# Design review: a helical minibinder against an AIG2 family protein

## The starting pose

The target was an AIG2 family protein from Methylomonas; the sequence used may be only one domain of it. The binder was an 83-residue minibinder. Structures and binding outcomes alike were computed, and nothing here was measured in a laboratory.

Target sequence: MLDYLFVYGTLRKALDGSLHPYLNHAAEFIGNAGLPGKLYHIRDYPGAVLLAANSRPIVQGELYQLLRPRLLLQQLDDYEECGDHFPTPHEYQRRRVTVTLSDDTQAQAWAYIYQHSTLDLQEIHNGNYRRFLPKTHQNL

Starting binder sequence: GLTPEQRALLEKYAALMAEWLKEDRPRYDASTDPDQKILLAMKKAIIARRYRKLRYGLNVAEMTEEERALLAEADRIYAELVA

In silico complex, binder last:
């Protein structure tokens, strides 16, 4: 089972470097990584859409190895409302993606990819949701 | 104002959030089982996200006094949940 997860939005580390509470004790931080895609601001959360694998890895995020992949991915699918019992079309789909780490090595990981129209959404052109993250996750 | 479906969901999520605070938070705090901690934390996360999605879809204009009271109570519980 693929046990890597790439996160690019609200599950990223806080600005003070602390891990997101949903990943704390459930995952090991591997490194910063990029995904070939575009990043959009939806409301209070982001969504990434994929571009061709040979595109620049503009979407900035974090790669984690999951300690309990079956358990956590099942919960994240429910959180993202993309399990089989949720109405289609789902806002996100869990996809296998290839990400590029800071040393230029590549890894396969799970990621939640936005599926709805982006025509009316604000693009985050630098691919980095960082300025929208809280300083700390103390109250999560 | 609220549709009947929106009102039912508002009451449902307020109850689920209150139940988590009353029943599940003490279990989370006491637990030494990492799987149980993941499940309890994610249960909170799922309820909170669904409440937020409902909340963004509500038409707060022209709510009745009763509808405003229901929303205010749910917002109060949500604030404690994520505090």
């Amino acid at each position: 089972m693929l046990d890597y997860l790439f996160v690019y939005g609200t599950l990223r580390k806080a600005l003070d470097g602390s891990l997101h509470p949903y990943l704390n004790h459930a995952a090991e931080f591997i490194g910063n990584a990029g995904l070939p895609g575009k990043l959009y601001h939806i409301r209070d959360y982001p969504g990434a859409v994929l571009l061709a694998a040979n595109s620049r890895p503009i979407v900035q995020g974090e790669l984690y190895q999951l300690l309990r992949p079956r358990l956590l991915l099942q919960q994240l699918d429910d959180y993202e409302e993309c399990g089989d019992h949720f109405p289609t079309p789902h806002e996100y789909q869990r996809r296998r993606v290839t990400v590029t780490l800071s040393d230029d090595t590549q890894a396969q990981a799970w990621a939640y990819i936005y599926q709805h129209s982006t025509l009316d959404l604000q693009e985050i052109h630098n691919g980095n949701y960082r300025r929208f993250l809280p300083k700390t996750h103390q109250n999560l | 104002g609220l549709t009947p479906e929106q009102r039912a969901l508002l009451e449902k999520y307020a109850a689920l959030m209150a139940e988590w605070l009353k029943e599940d938070r003490p279990r989370y705090d006491a637990s030494t089982d990492p799987d149980q901690k993941i499940l309890l934390a994610m249960k909170k996360a799922i309820i909170a996200r669904r409440y937020r999605k409902l909340r963004y879809g509500l038409n707060v204009a022209e709510m009745t006094e009763e509808e405003r009271a229901l929303l205010a109570e749910a917002d109060r519980i949500y604030a404690e949940l994520v505090a």

In the starting model, the binder's second helix lay across the target. Near its beginning, binder Asp35 formed a salt bridge with target Arg68, while Ile38, Leu39 and Met42 covered a greasy patch that included target Ala26, Leu71, Leu72 and Leu76. Further along, binder Ala45 and Ile46 sat against target Tyr79. Binder Arg49, Arg50 and Lys53 then faced an acidic stretch of the target, Asp78, Glu80 and Glu81. Toward the end of the helix, binder Tyr56 rested on target Arg43.

Each round below altered the incumbent, meaning the best design so far, and was judged against it.

## Along the second helix, from Arg68 to Asp44

The first round made one substitution, p.Lys37Phe, in the early part of helix 2. It was predicted to leave binding to the target as it was, so the incumbent stayed. Lys37 had no lasting contact with the target, and neither did Phe37. Neighboring binder Ile38 picked up a contact with target Leu72, with no predicted benefit. An aromatic ring probably offered little here because it had no target surface to cover.

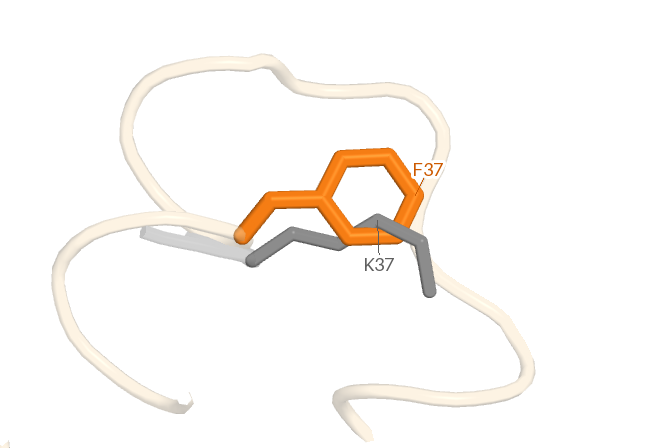
Close-up of p.Lys37Phe, with the old side chain in gray and the new one in orange; target residues are blue in these close-ups, but none is near enough to be drawn here. The close-ups each come from a single predicted structure, whose polar contacts are dashed; the discussion ignores those that don't recur across predictions.

The next round paired p.Lys44Arg with p.Arg52Asn, both on helix 2. The pair rendered the binder neither more nor less sticky toward the target, by prediction, and was not carried forward. Lys44 had only grazed target Leu140, and Arg44 only grazed target Tyr22. Arg52 had brushed target Asp44 and Tyr79, whereas Asn52 formed a hydrogen bond with Asp44. That new bond brought no visible gain, perhaps because it sat at a solvent-exposed edge. With the substitutions made together, neither could be judged alone.

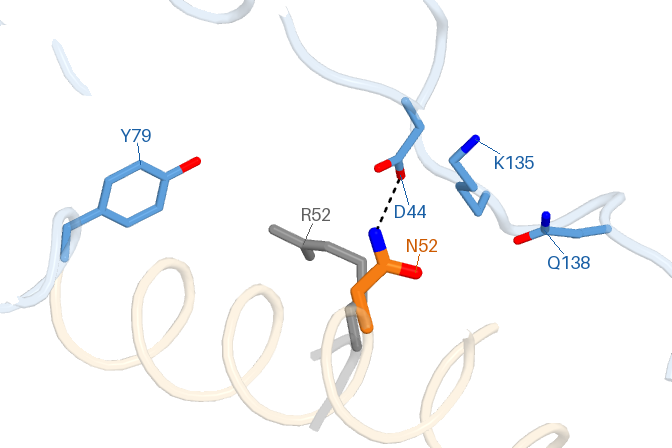
Close-up of p.Arg52Asn, with target residues Asp44, Tyr79, Lys135 and Gln138.

The following round evaluated p.Asp35Glu, near the start of helix 2. This binder was expected to bind about as strongly as the incumbent, which was kept. Asp35 had paired with target Arg68 and rested on Leu71; Glu35 did both and also lay against Arg68. Binder Ala41 gained a contact with target Leu140. The likeliest reading is that either acid could satisfy the arginine's positive charge.

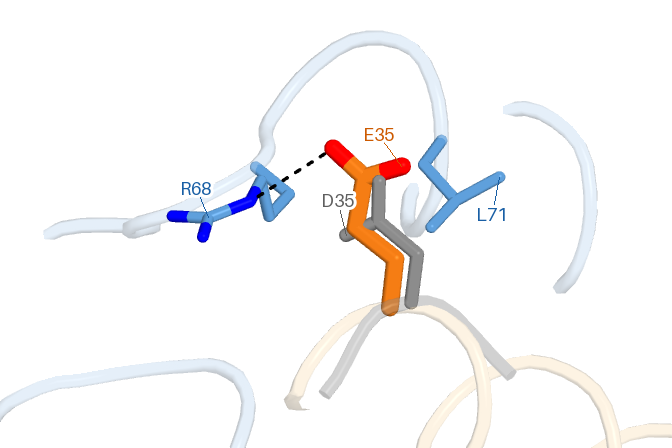
Close-up of p.Asp35Glu, with target residues Arg68 and Leu71.

## The acidic stretch and the Leu71 patch

When p.Arg50His was introduced in the middle of helix 2, the complex with the target was predicted to be much weaker, and the incumbent stayed. Arg50 had formed salt bridges with target Asp78 and Glu81, hydrogen-bonded to the backbone of Asp78 and lain against Phe86. The model could not place His50 reliably, so its contacts are unknown. Histidine is shorter and usually uncharged near neutral pH, which probably made it a poor partner for these acids.

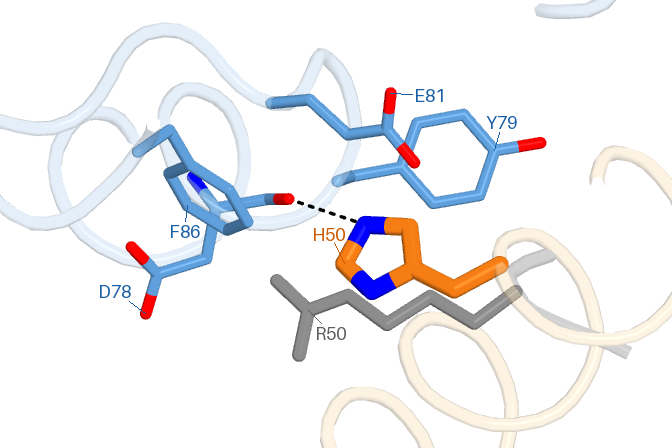
Close-up of p.Arg50His, with target residues Asp78, Tyr79, Glu81 and Phe86.

Another round combined p.Leu39Phe, on helix 2, with p.Ala83Gln, at the binder's last residue. Together they were predicted to weaken binding to the target by a large margin, and neither was kept. Leu39 had nestled against target Leu71 and Gln75, while Ala83 had made only passing contact with target Asn139. Neither new side chain could be positioned with confidence. The bulk of phenylalanine may have been hard to fit beside Leu71, but this round could not separate that from any effect at position 83.

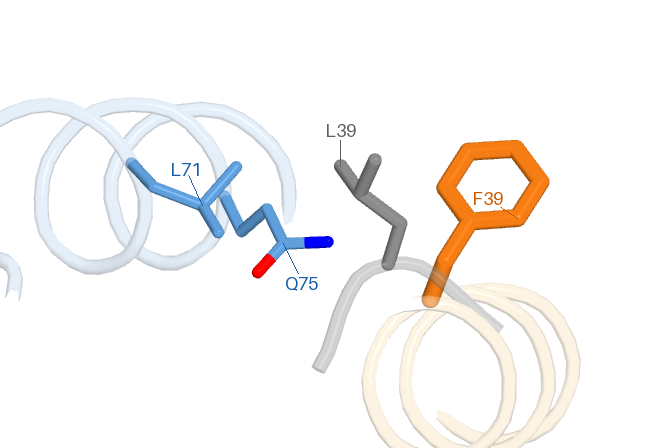
Close-up of p.Leu39Phe, with target residues Leu71 and Gln75.

## Outer positions and the His25–Tyr22 edge

The next substitution, p.Ala61Glu, lay in a loop after helix 2. It rendered the binder no more or less sticky toward the target in the prediction, and the incumbent remained. Ala61 had no lasting contact with the target, and Glu61 made none either. The added negative charge presumably had no partner within reach.

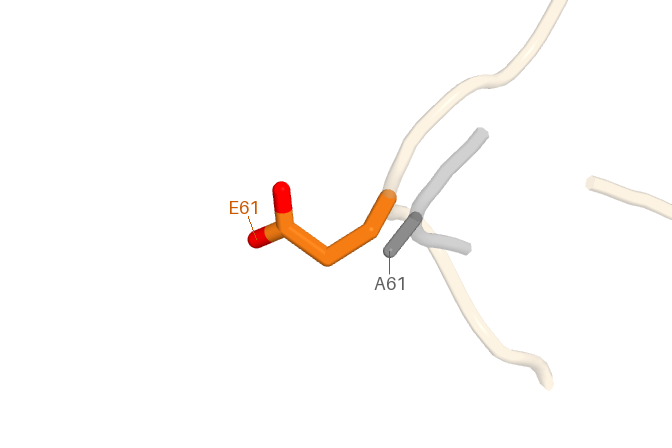
Close-up of p.Ala61Glu, with no target residue near enough to be drawn.

Position 52 was then revisited with p.Arg52Lys. Evaluated against the incumbent, this binder was predicted to bind about equally well, and it was not adopted. Arg52 had only skimmed target Asp44 and Tyr79; Lys52 formed a salt bridge with Asp44. As with the earlier asparagine, a more definite link to Asp44 came with no predicted gain, which suggests that this contact counted for little.

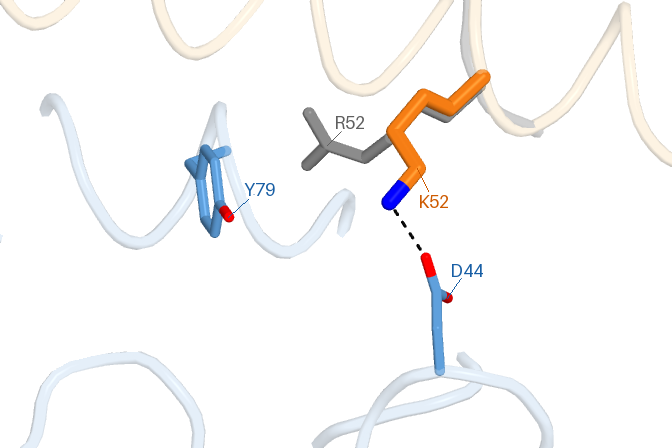
Close-up of p.Arg52Lys, with target residues Asp44 and Tyr79.

The next round joined p.Pro34Glu, at the start of helix 2, with p.Lys44Glu, further along it. With both introduced, the complex with the target was predicted to be tighter, and the pair became the new incumbent. Pro34 had no lasting contact with the target, whereas Glu34 hydrogen-bonded to target His25 and lay against it. Lys44 had only grazed target Leu140, whereas Glu44 hydrogen-bonded to target Tyr22. Binder Ile38 also came to rest on His25. New polar partners at this edge may account for the gain, but the round did not show how it was divided.

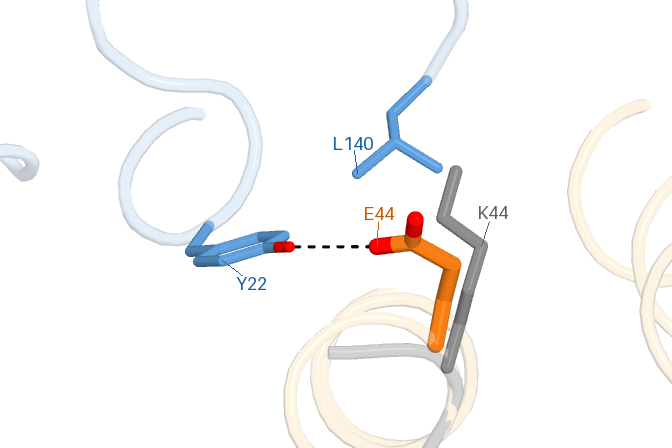
Close-up of p.Lys44Glu, with target residues Tyr22 and Leu140.

## His25, Tyr22 and the greasy patch

On the new incumbent, p.Ile38Val trimmed a helix 2 side chain. It was predicted to weaken binding to the target greatly, and isoleucine was retained. Ile38 had covered target His25, Ala26, Arg68 and Leu71; Val38 kept all of these except Arg68. Binder Lys53 also came near target Arg43, placing like charges close together. Valine is the smaller side chain, so lost coverage probably contributed, though the contacts alone hardly explain so large a drop.

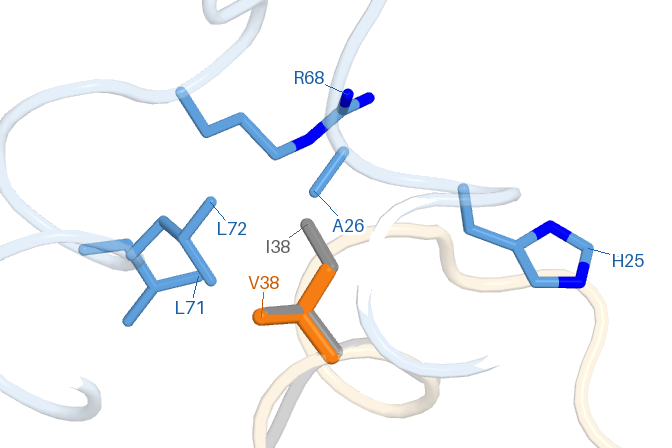
Close-up of p.Ile38Val, with target residues His25, Ala26, Arg68, Leu71 and Leu72.

Next came p.Glu34Asp, a shorter acid at one of the newly changed positions. It rendered the binder neither stickier nor less sticky toward the target, as modelled, and Glu34 stayed. Glu34 had hydrogen-bonded to target His25 and rested on it; Asp34 kept only the resting contact. Binder Tyr28 lost its own hydrogen bond to His25 as well. Because the outcome hardly moved, these bonds were probably not decisive.

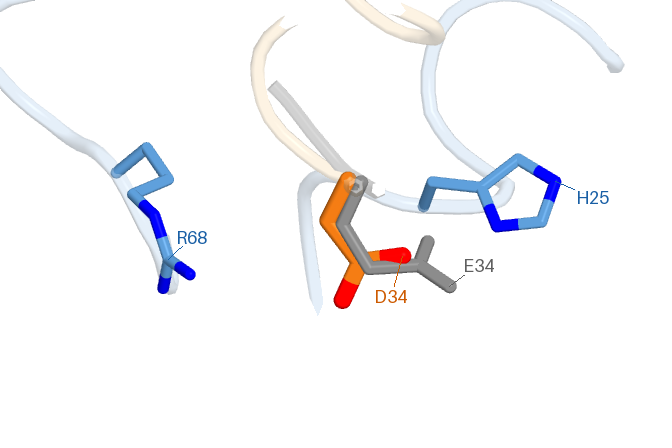
Close-up of p.Glu34Asp, with target residues His25 and Arg68.

A further round evaluated p.Glu44Lys, which restored the original residue at position 44 while leaving Glu34 in place. This binder was predicted to bind far more weakly than the incumbent, so Glu44 was kept. Glu44 had hydrogen-bonded to target Tyr22, while Lys44 could not be placed reliably. Reversing the charge probably cost the partnership with Tyr22. The result also implied that Glu34 without Glu44 could not reproduce the earlier gain.

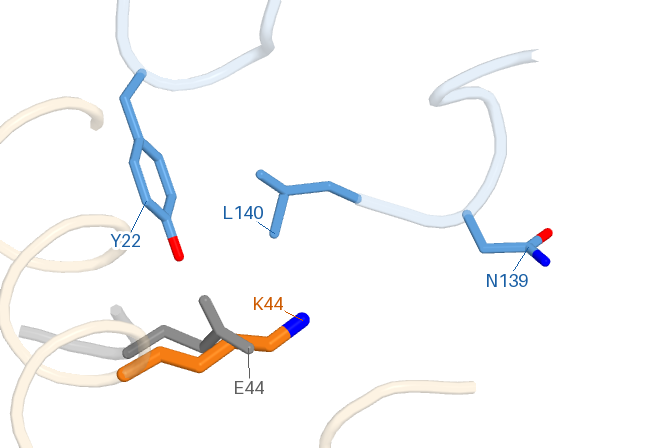
Close-up of p.Glu44Lys, with target residues Tyr22, Asn139 and Leu140.

When p.Leu39Ile was introduced, the complex with the target was predicted to be much weaker, and leucine stayed. Leu39 had rested on target Leu71 and Gln75; Ile39 kept Leu71 but lost Gln75. The two side chains are equally greasy and similar in size, so shape seems the likelier issue. That would also fit the poor showing of the round containing Phe39.

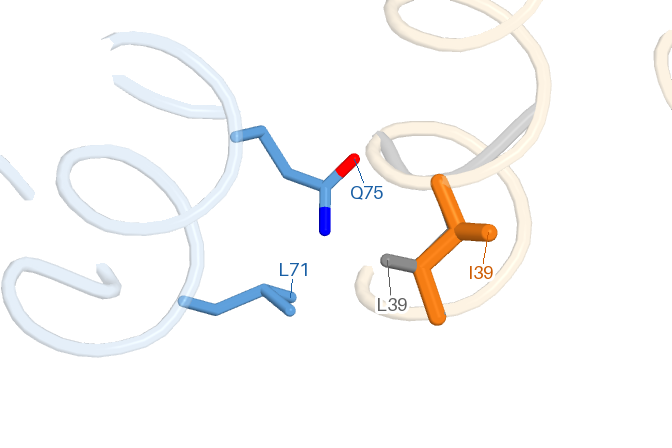
Close-up of p.Leu39Ile, with target residues Leu71 and Gln75.

## From the acidic stretch to Arg43

A paired round set p.Trp20Ile, on helix 1, beside p.Arg50Ser, on helix 2. The two together were predicted to weaken binding to the target severely, and the incumbent stood. Trp20 had no lasting contact with the target. Arg50 had bridged target Asp78 and Glu81, hydrogen-bonded to the backbone of Asp78 and lain against Glu81 and Phe86. Neither replacement could be placed with confidence. Serine is short and uncharged, so losing the arginine's charge is a plausible cause, although Ile20 may have contributed.

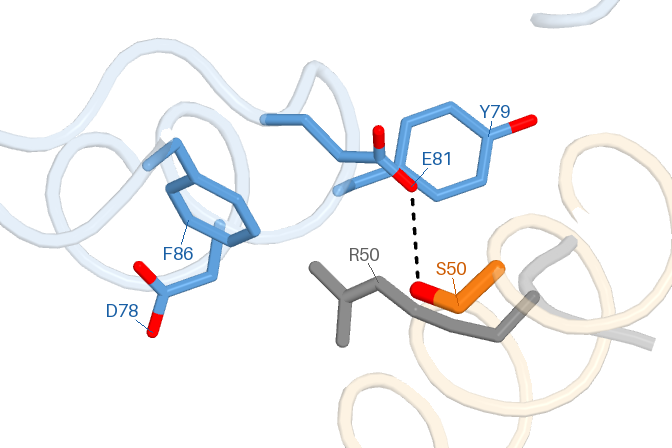
Close-up of p.Arg50Ser, with target residues Asp78, Tyr79, Glu81 and Phe86.

At the far end of helix 2, p.Gly57Asp rendered the binder stickier toward the target, by prediction, and it became part of the new incumbent. Gly57 had no lasting contact with the target, while Asp57 formed a salt bridge with target Arg43. Binder Arg49 lost its salt bridge with target Glu91 in the same model. The new pairing of opposite charges probably outweighed that loss.

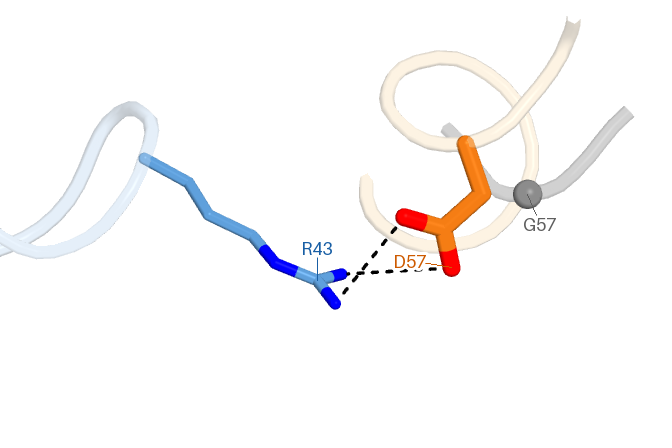
Close-up of p.Gly57Asp, with target residue Arg43.

## The Tyr22 and Tyr79 face

The next round evaluated p.Ala45Gly, on the stretch of helix 2 facing two target tyrosines. This binder was predicted to bind more strongly than the incumbent, and glycine was carried forward. Ala45 had rested on target Tyr22 and Tyr79, whereas Gly45 only skimmed them. Elsewhere, binder Arg49 regained its salt bridge with target Glu91, and Arg50 settled against Phe86. The contacts did not clearly explain why the smaller residue was favored.

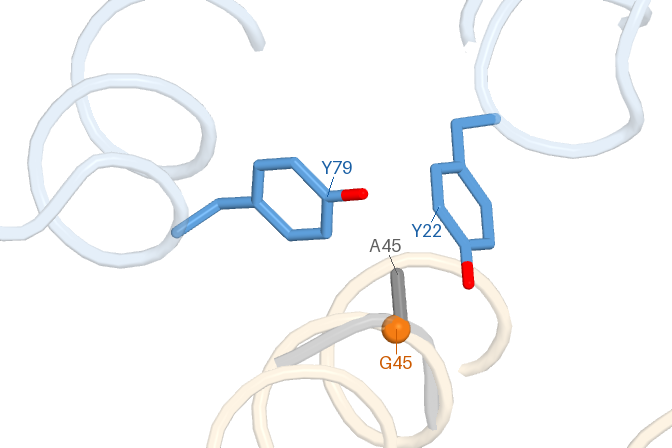
Close-up of p.Ala45Gly, with target residues Tyr22 and Tyr79.

Then p.Arg49Lys was combined with p.Ala83Val. With both introduced, the complex with the target was predicted to be no different, and the incumbent stayed. Arg49 had hydrogen-bonded to the backbone of target Tyr79, lain against Tyr79 and Glu80, and bridged Glu80 and Glu91. Lys49 kept the backbone bond, the contact with Tyr79 and the bridge to Glu80. Val83 merely grazed target Gln138 and Asn139, and binder Arg50 drew away from Phe86. Lysine's retained positive charge may have been enough here, though the second substitution clouds that reading.

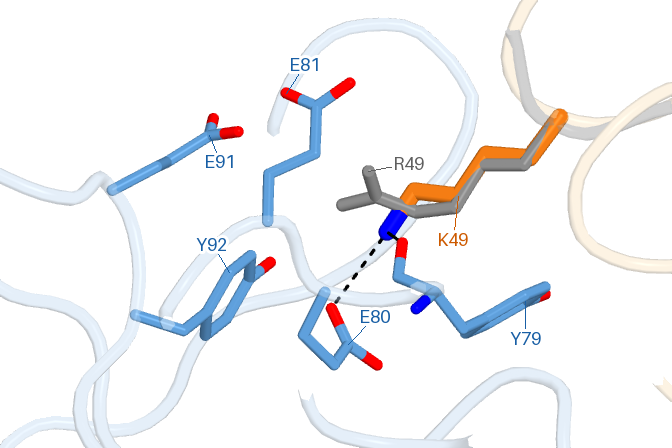
Close-up of p.Arg49Lys, with target residues Tyr79, Glu80, Glu81, Glu91 and Tyr92.

The last round tried p.Met42Ile, at the center of the greasy patch. It was predicted to weaken binding to the target by a wide margin, and methionine stayed. Met42 had spanned target Tyr22, Leu72, Gln75, Leu76 and Tyr79; Ile42 reached only Tyr22 and Gln75. Binder Ala41 and the backbone of Gly45 gained contacts with Tyr22, while binder Tyr28, Glu34 and Lys37 lost theirs with His25. Isoleucine's shorter reach probably left much of the patch uncovered.

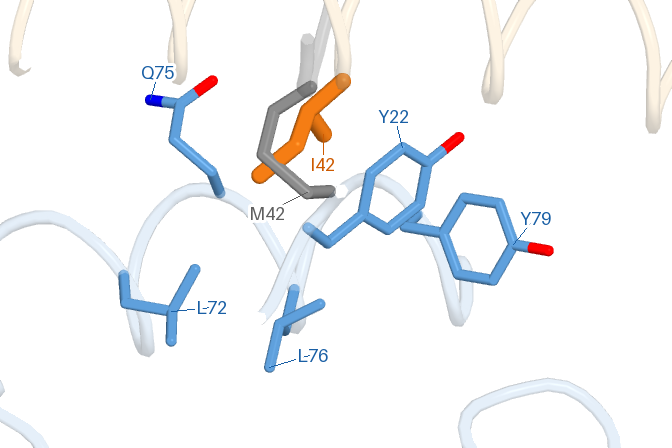
Close-up of p.Met42Ile, with target residues Tyr22, Leu72, Gln75, Leu76 and Tyr79.

## The final design

The overall best was therefore the incumbent from the p.Ala45Gly round. It carried Glu34, Glu44, Gly45 and Asp57, and was predicted to bind far better than the starting design, through an interface modelled with confidence.

Final binder sequence: GLTPEQRALLEKYAALMAEWLKEDRPRYDASTDEDQKILLAMKEGIIARRYRKLRYDLNVAEMTEEERALLAEADRIYAELVA

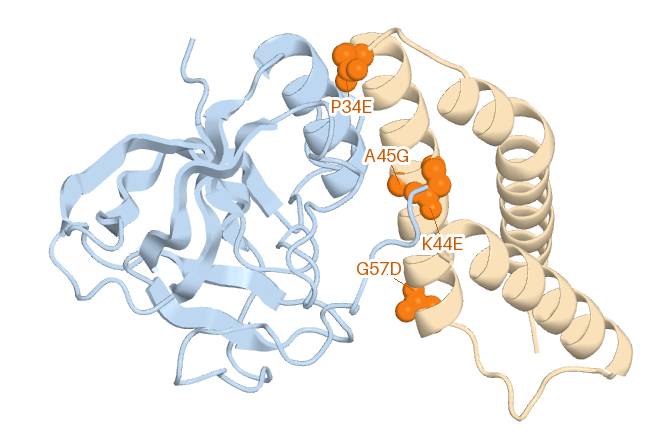
The whole final complex, with the target in pale blue, the binder in pale orange, and the side chains that differ from the start as orange spheres.

## What this target wanted from a binder

The predictions favored a helix with a greasy stripe flanked by well-placed charges. Over the target's Leu71–Leu76 patch, they favored Ile38, Leu39 and Met42, and even close relatives such as valine at 38 or isoleucine at 39 and 42 fared much worse. Hydrophobicity alone was not enough; size and shape appeared to matter too.

Against target Asp78 and Glu81, the predictions favored arginine at 50 and gave reason to avoid histidine; serine also fared badly, though alongside another change. A positive charge at 49 seemed sufficient, since lysine held level in a paired round. Acids suited the positions facing target arginines: aspartate or glutamate at 35 for Arg68, and aspartate at 57 for Arg43. Glutamate was favored at 44, beside target Tyr22, and returning to lysine there was costly. At 34, either acid served once Glu44 was present, but the separate value of replacing the proline was never isolated.

Glycine was preferred to alanine at 45, for reasons the contacts left open. Positions 37, 52 and 61 tolerated the changes tried, so they offered little leverage in these predictions. Binder Ile46, Lys53 and Tyr56 also touched the target but were never varied, so their importance remained untested.